# Mutating a nanobody against a Sphingomonas DM2 domain-containing protein

## The starting design

The target was a DM2 domain-containing protein from Sphingomonas, and the binder was a 125-residue nanobody (VHH). All structures and binding outcomes here were estimated computationally, and none has been measured.

Target sequence: MARTAEKSGKGETAAAEKKTKATAKPAAKATGSARGGITAPVTPSADLAEIVGKADLPRSEVVKKVWEYIKKHDLQDAKDRRQINGDDKLQKIFGKPSVSMFEMNKHLSAHLTAKKD

Starting nanobody: QVQLQESGGGLVQAGGSLRLSCAASGGTYSIEIMGWFRQAPGKEREFVAASIFVVGSTYYADSVRGRFTISRDNAKNTVYLEMNSLKPEDTAVYYCAAVGVRITSGGRVIAETFWGQGTQVTVSS

Structure prediction before any mutation:
Amino acid sequence: MARTAEKSGKGETAAAEKKTKATAKPAAKATGSARGGITAPVTPSADLAEIVGKADLPRSEVVKKVWEYIKKHDLQDAKDRRQINGDDKLQKIFGKPSVSMFEMNKHLSAHLTAKKD
Amino acid sequence: QVQLQESGGGLVQAGGSLRLSCAASGGTYSIEIMGWFRQAPGKEREFVAASIFVVGSTYYADSVRGRFTISRDNAKNTVYLEMNSLKPEDTAVYYCAAVGVRITSGGRVIAETFWGQGTQVTVSS
Repeated sequence: MARTAEKSGKGETAAAEKKTKATAKPAAKATGSARGGITAPVTPSADLAEIVGKADLPRSEVVKKVWEYIKKHDLQDAKDRRQINGDDKLQKIFGKPSVSMFEMNKHLSAHLTAKKD
Repeated sequence: QVQLQESGGGLVQAGGSLRLSCAASGGTYSIEIMGWFRQAPGKEREFVAASIFVVGSTYYADSVRGRFTISRDNAKNTVYLEMNSLKPEDTAVYYCAAVGVRITSGGRVIAETFWGQGTQVTVSS
């Protein structure tokens, strides 16, 4: 005879949840390891500042802002999404019409100067 | 300098799966991008997948989208390429690539690309 005890444990209200967000919330900087980028502030060149702003900011934010710009302006090549086809502003940074995403970081770095502590 | 060590290649039947790994080590570089390229005999090296660490984005060539997944070890400069539904056309030497960044004593930011030696993947029909 099964127990038909009223099912009272209700742990299952786990409202599924939101697919969790793409939380871009700053993680409170609680992480101790760099997430693949330099966090010390860097100063953008005048040309790069037209894309990422003139204020000093962490290199990780520079890279993030540049990728947001690329996506907003649909600058990835349609047939080879590794390639970035520069618009007028990005060509000043690249020094040529197109670069791969691997090559782009070299060009961005040439337009950044780290502050000395 | 950064050294890249690939592993996980081998022979697998069509429709099967294989997982490649690549660990980056050495030097004063902070790794910002890691990715995979491949080269079949007689063909040019082609892009497969990349993980851009600082923005958390991944990118795939059209030929592997939906079948391959690039992922990263949270604690290490290591990426994986999970390859599913493999086809004979995926047969190639797979190369790991990484972009590392460092700051010189004069404050210049330097980025360089490093390449692994490659690991063979063979998919038999």

Residues are numbered sequentially along each chain, not by an antibody scheme, and every mutation was in the binder.

In CDR1, binder E32 formed a salt bridge with target R59 and a hydrogen bond with target N105. Binder I33, F37, F47, A50 and V99 gathered around F102, an aromatic residue in a target loop. CDR2 rested against the target's helical residues S60, V63, K64, W67 and K71. CDR3 stretched across target I38, R59, N105 and K106, and reached the strand residue A114. This design served as the current lead at the outset.

## I52V and V99T

The predicted binding outcome for I52V with V99T, compared with the current lead, was a wash. In CDR2, valine kept the contact that isoleucine had made with target W67. In CDR3, V99 had rested against target F102 and N105, whereas the more polar threonine only grazed them. The binder shifted and its I33 reached target M101, which may have offset the loss. Neither mutation was kept.

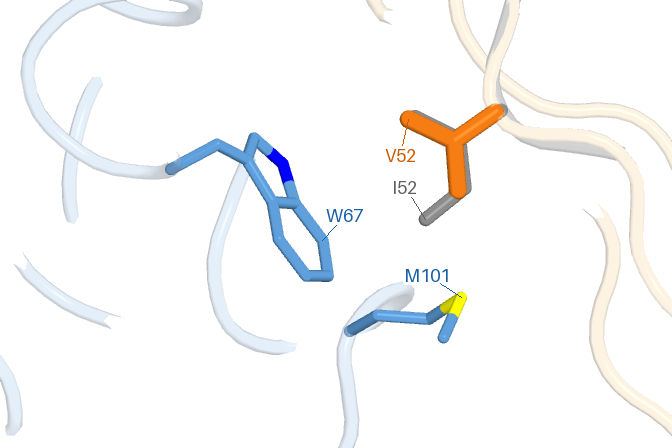
I52V near target W67 and M101, with the old binder laid onto the new pose; in close-ups the old side chain is gray, the new one orange and target residues blue. The close-ups each come from a single predicted structure, whose polar contacts are dashed; the text follows the consensus of the predictions, so the two can differ.

## S105T

S105T was expected to leave the strength of the complex about unchanged. Binder S105, in CDR3, had only brushed target K116, and threonine made no lasting contact. An added methyl group so far toward the edge of the interface apparently mattered little, and serine stayed.

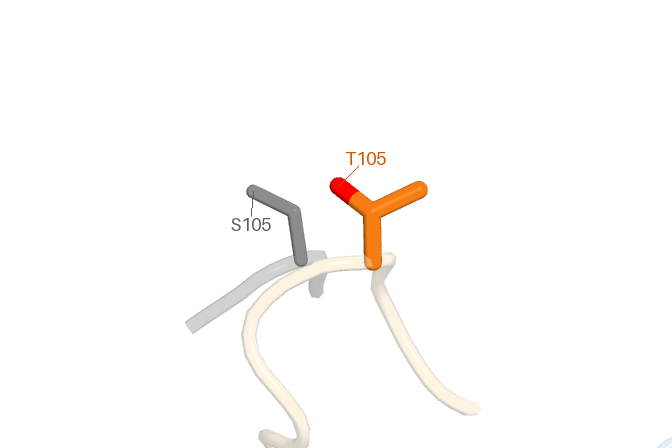
S105T, with no target residue close enough to be drawn.

## F53L

For the binder carrying F53L, predicted association with the target was on par with the current lead. F53, in CDR2, had made marginal contact with target G36. Leucine lost even that, and the binder moved. The aromatic ring seemed to contribute little, but replacing it offered no advantage, so the lead stood.

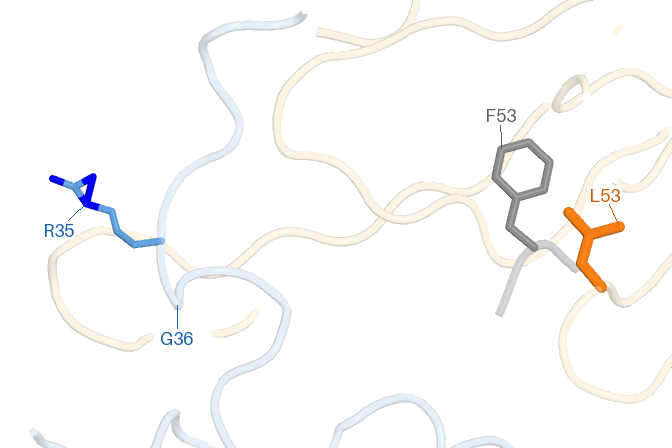
F53L beside target R35 and G36.

## V101A and A111S

Once V101A and A111S were introduced, the nanobody became a far tighter binder in the prediction. Both positions lay in CDR3. V101 had touched target I38 and R59, and the smaller alanine kept only R59. Binder A111 had rested against target N105 and K106. In the adjusted pose, serine retained K106 and added hydrogen bonds to target R59, S109 and the backbone of N105.

A serine hydroxyl can both donate and accept hydrogen bonds while taking little space, which plausibly suited this polar helical surface. Alanine at 101 may also have made room around target R59, and the gain could not be divided between the two mutations. This variant became the current lead.

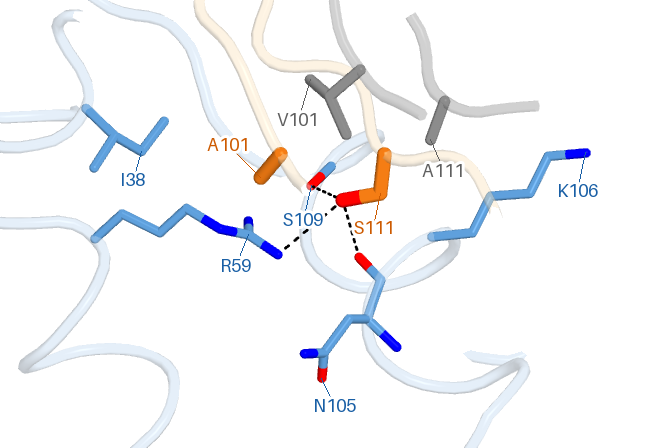
V101A and A111S among target I38, R59, N105, K106 and S109.

## I52Y and G107S

Carrying I52Y and G107S, the binder was predicted to be impaired relative to the current lead. I52 had touched target W67 and M101. Tyrosine kept M101 and hydrogen-bonded to its backbone, but left W67. At CDR3 position 107, serine preserved glycine's backbone hydrogen bond with target A114.

As the binder moved, its V55 left target K64, and its S57 and Y59 lost hydrogen bonds to target K71 and Q76, respectively. The bulky ring may have displaced CDR2, although it was not tested alone. The pair was discarded.

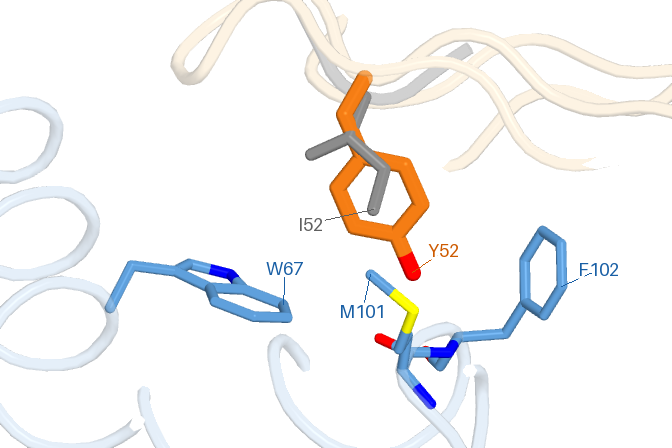
I52Y with target W67, M101 and F102, the old binder laid onto the new pose.

## S105D

Relative to the current lead, S105D seemed in the model to leave complex formation unaffected. An aspartate might have paired with target K116, which the serine had grazed, but the pose changed and it found no stable partner. Like threonine before it, it was not adopted.

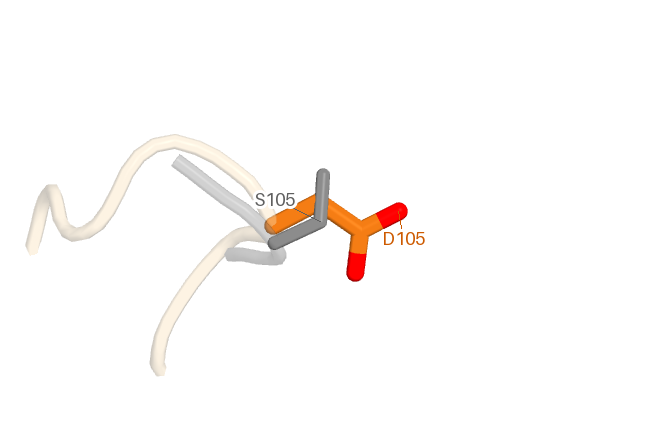
S105D, the old binder laid onto the new pose, with no target residue near enough to be drawn.

## G106T and S111M

The computed outcome for G106T with S111M was a large loss against the current lead. In CDR3, threonine at 106 only skimmed target K116, as glycine had. Methionine at 111 lay against target R59, N105 and K106 but made none of serine's hydrogen bonds. The binder shifted, separating its Y59 from target R81, its I103 from target I38 and its V109 from target T113.

Replacing a small hydroxyl with a long nonpolar chain was the likelier cause, though losing glycine's flexibility could have contributed. Both mutations were dropped.

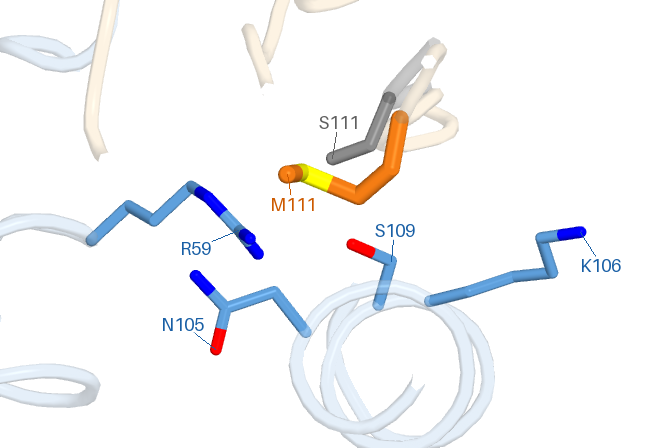
S111M against target R59, N105, K106 and S109, the old binder laid onto the new pose.

## V54H and Y59E

V54H with Y59E was expected to leave the complex about as stable as that of the current lead. In CDR2, histidine kept valine's contact with target S60 but lost V63. Binder Y59 had touched target Q76, R81 and M101, with a hydrogen bond to Q76. Glutamate preserved that bond and the M101 contact, and formed a salt bridge with R81.

The binder also moved, losing the contacts of its V55, S57 and V109 with target K64, K71 and T113, respectively. These losses may have cancelled any benefit of the charge pair, and the lead was unchanged.

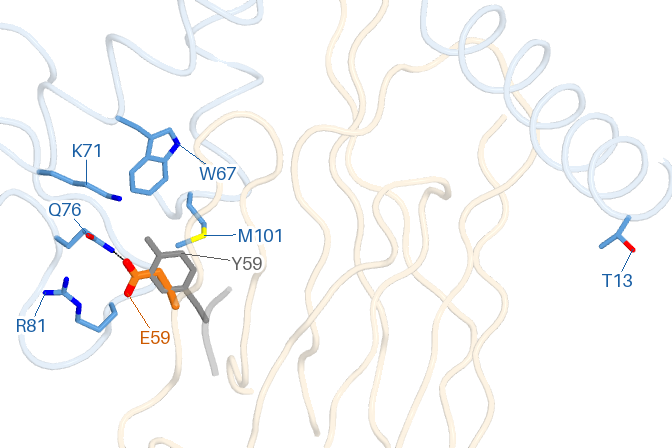
Y59E near target W67, K71, Q76, R81 and M101.

## V54S and G107W

With V54S and G107W, modelled association was on par with the current lead. Serine at 54 traded valine's contacts with target S60 and V63 for one with K64. Tryptophan at 107 kept the backbone bond to target A114 and spread over A114, K115 and K116, while binder V109 slipped away from target T113.

The backbone bond had now survived with both a small and a large replacement, but the extra surface brought no net gain in this pairing. Neither mutation was carried forward.

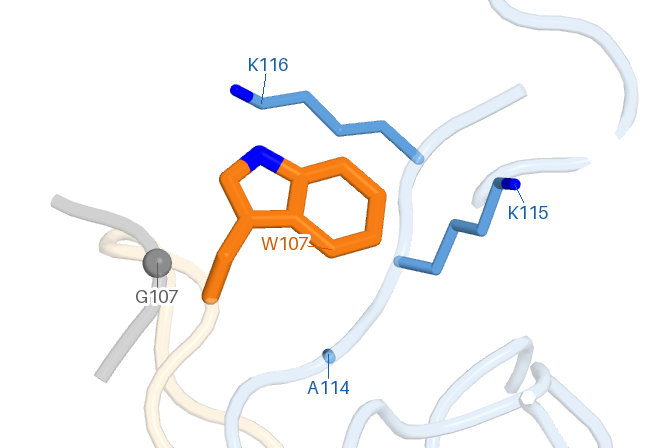
G107W alongside target A114, K115 and K116.

## Y59T

Once Y59T was introduced, the nanobody became a tighter binder by prediction. Threonine gave up tyrosine's contact and hydrogen bond with target Q76 but still touched R81 and M101. The binder resettled, bringing its I33 against target M101.

A compact side chain may have let the nanobody sit more snugly on this loop. The bond to target Q76, which both tyrosine and glutamate had made, appeared dispensable. Y59T joined V101A and A111S in the current lead.

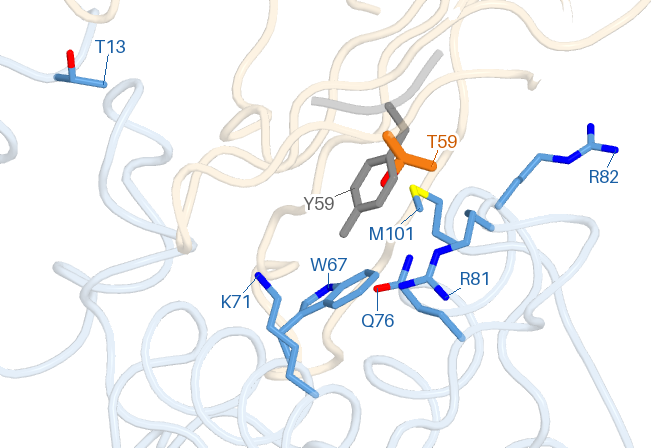
Y59T near target Q76, R81, R82 and M101.

## E32K

Carrying E32K, the binder was severely impaired in predicted binding relative to the current lead. Glutamate had paired with target R59 and hydrogen-bonded to target N105. Lysine lost both interactions and placed a positive charge beside the arginine.

In the altered pose, binder S111 lost all its hydrogen bonds. New contacts of binder F37 with target R82 and binder S111 with target N105 did not compensate. The charge reversal appeared to upset the whole polar network, and E32 was retained.

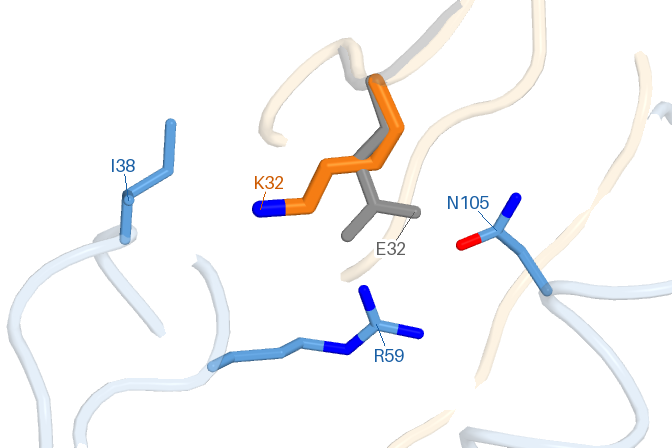
E32K near target I38, R59 and N105, the old binder laid onto the new pose.

## V99M and I103Y

Relative to the current lead, V99M with I103Y was computed to strongly disfavor complex formation. Methionine at 99 extended valine's contact with target F102 to N105 and K106. Tyrosine at 103 abandoned isoleucine's contact with target A114 for I38, A40 and V42, and hydrogen-bonded to the A40 backbone.

The contacts did not clearly explain the loss, since both larger CDR3 residues touched more of the target. Crowding was one possibility. The pair was set aside.

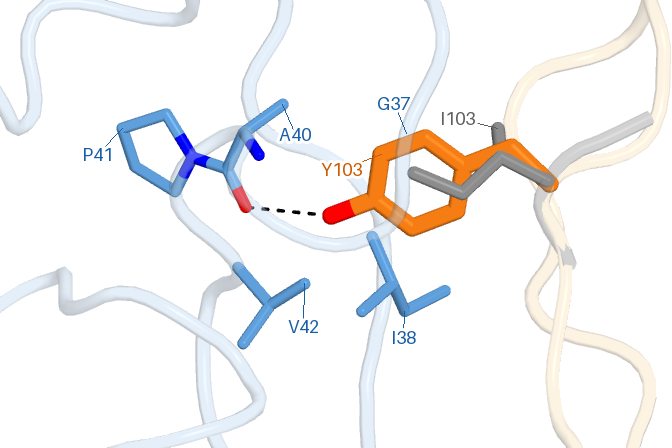
I103Y with target I38, A40 and V42, the old binder laid onto the new pose.

## S30D and V109L

The predicted outcome for S30D with V109L, measured against the current lead's prediction, was a loss. In CDR1, aspartate kept serine's contact with target I38 and added G37. In CDR3, leucine kept valine's contacts with target R59, S109, L112 and T113 and added V42 and A114.

The binder shifted, but no lost contact accounted for the result. A charge beside nonpolar target I38 or extra bulk at binder position 109 could have been costly. Neither mutation was kept.

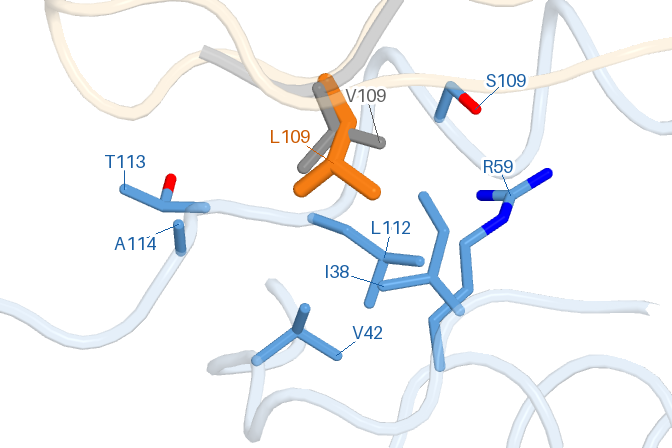
V109L among target V42, R59, S109, L112, T113 and A114, the old binder laid onto the new pose.

## S111H

S111H was expected to weaken the complex relative to the current lead. Histidine retained serine's hydrogen bonds to target S109 and the N105 backbone, and its contact with K106, but lost the bond to R59. The binder moved, and its I33 left target M101.

This single mutation showed that the predictions were sensitive to position 111 itself. Together with the methionine variant, it suggested that the site needed small size as well as polarity. Serine remained.

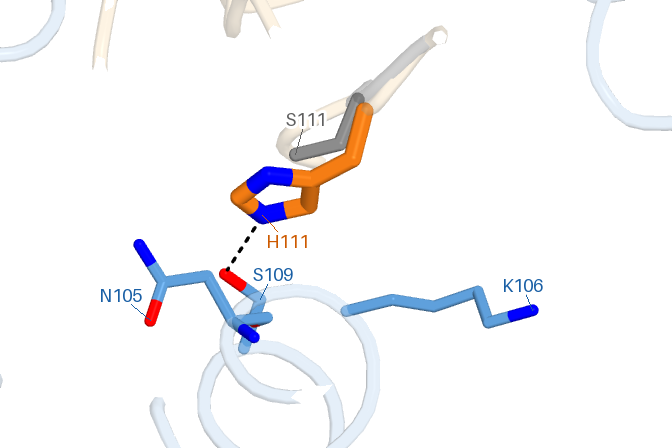
S111H beside target N105, K106 and S109, the old binder laid onto the new pose.

## A101D

For the binder carrying A101D, predicted association was strongly disfavored relative to the current lead. Alanine had simply rested against target R59. Aspartate formed a salt bridge with it and a hydrogen bond with target N105.

As the pose changed, however, binder E32 lost its bond to target N105. Binder S111 lost its bonds to target R59 and the N105 backbone, though it now lay against N105. The aspartate probably competed for partners that were already satisfied, so alanine stayed.

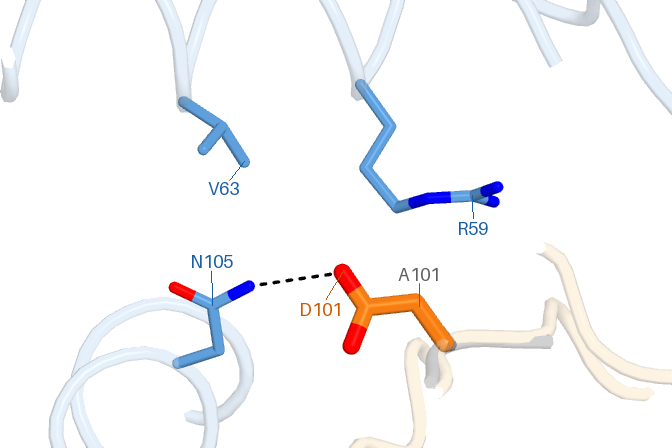
A101D with target R59, V63 and N105, the old binder laid onto the new pose.

## E32S and S105V

Once E32S and S105V were introduced, the nanobody was modelled as a far weaker binder than the current lead. Serine at 32 kept the hydrogen bond to target N105 but could not replace glutamate's salt bridge with R59. Binder position 105 had no stable contact before or after. Binder S111 again exchanged its bonds to target R59 and the N105 backbone for simple contact with N105, and binder V55 left target K64.

Because other substitutions at binder position 105 had been neutral, the missing charge at 32 was the probable cause. The pair was rejected.

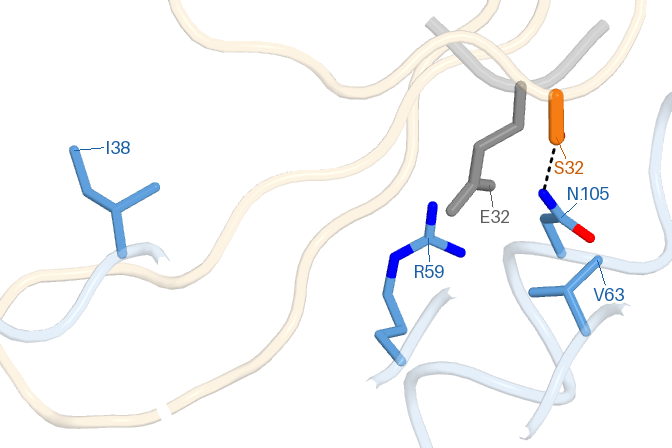
E32S near target I38, R59, V63 and N105.

## A50K and S111A

Carrying A50K and S111A, the binder was greatly impaired in predicted binding compared with the current lead. A50, in CDR2, had lain against target F102, and binder S111 had hydrogen-bonded to target R59, N105 and S109. The variant could not be placed reliably on the target, so its contacts were unknown.

The starting design had bound in the model with alanine at 111, which cast suspicion on the long, charged lysine beside target F102. Losing the hydroxyl may have added to the damage, and neither mutation was adopted.

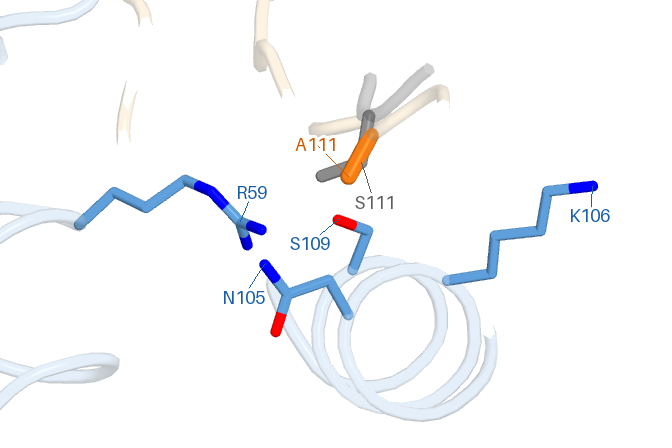
S111A with target R59, N105, K106 and S109.

## The final design

The best design overall carried Y59T, V101A and A111S. It was predicted to bind far better than the starting nanobody, and its interface was modelled with confidence.

Final nanobody: QVQLQESGGGLVQAGGSLRLSCAASGGTYSIEIMGWFRQAPGKEREFVAASIFVVGSTTYADSVRGRFTISRDNAKNTVYLEMNSLKPEDTAVYYCAAVGARITSGGRVISETFWGQGTQVTVSS

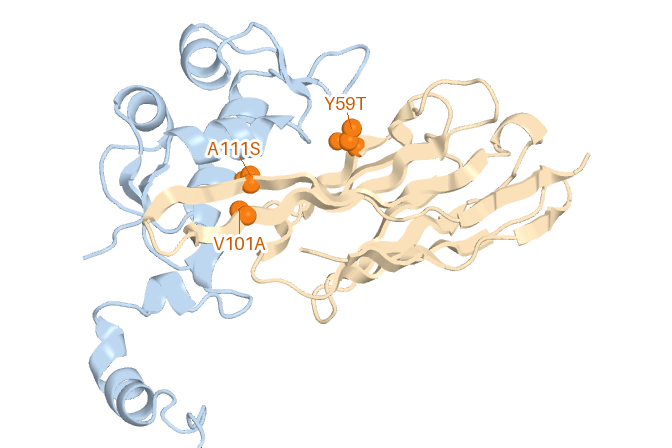
The whole final complex, with the target pale blue, the binder pale orange and the side chains that differ from the start as orange spheres.

## What this target wants from a binder

The predictions favored a compact polar network around target R59, N105 and S109, supplied by glutamate at binder position 32 and serine at 111, with alanine at 101 alongside. They disfavored removing or reversing the charge at 32, adding a competing acid at 101, and enlarging 111.

Around target M101 and F102, the favored design offered a nonpolar surface of I33, F37, F47, A50, I52 and V99, with a small threonine at 59. Its V54 and V55 covered the target helix near K64 and W67, while I103, G107 and V109 met the strand from target L112 to A114. Variants with larger residues at binder positions 50, 52, 99, 103 or 109 all fared worse, although each carried a second mutation. Binder positions 53, 54, 105 and 107 accepted some changes without net benefit.

Overall, the predictions favored small side chains that completed the existing hydrogen-bond network over bulk or charge that added contacts of its own.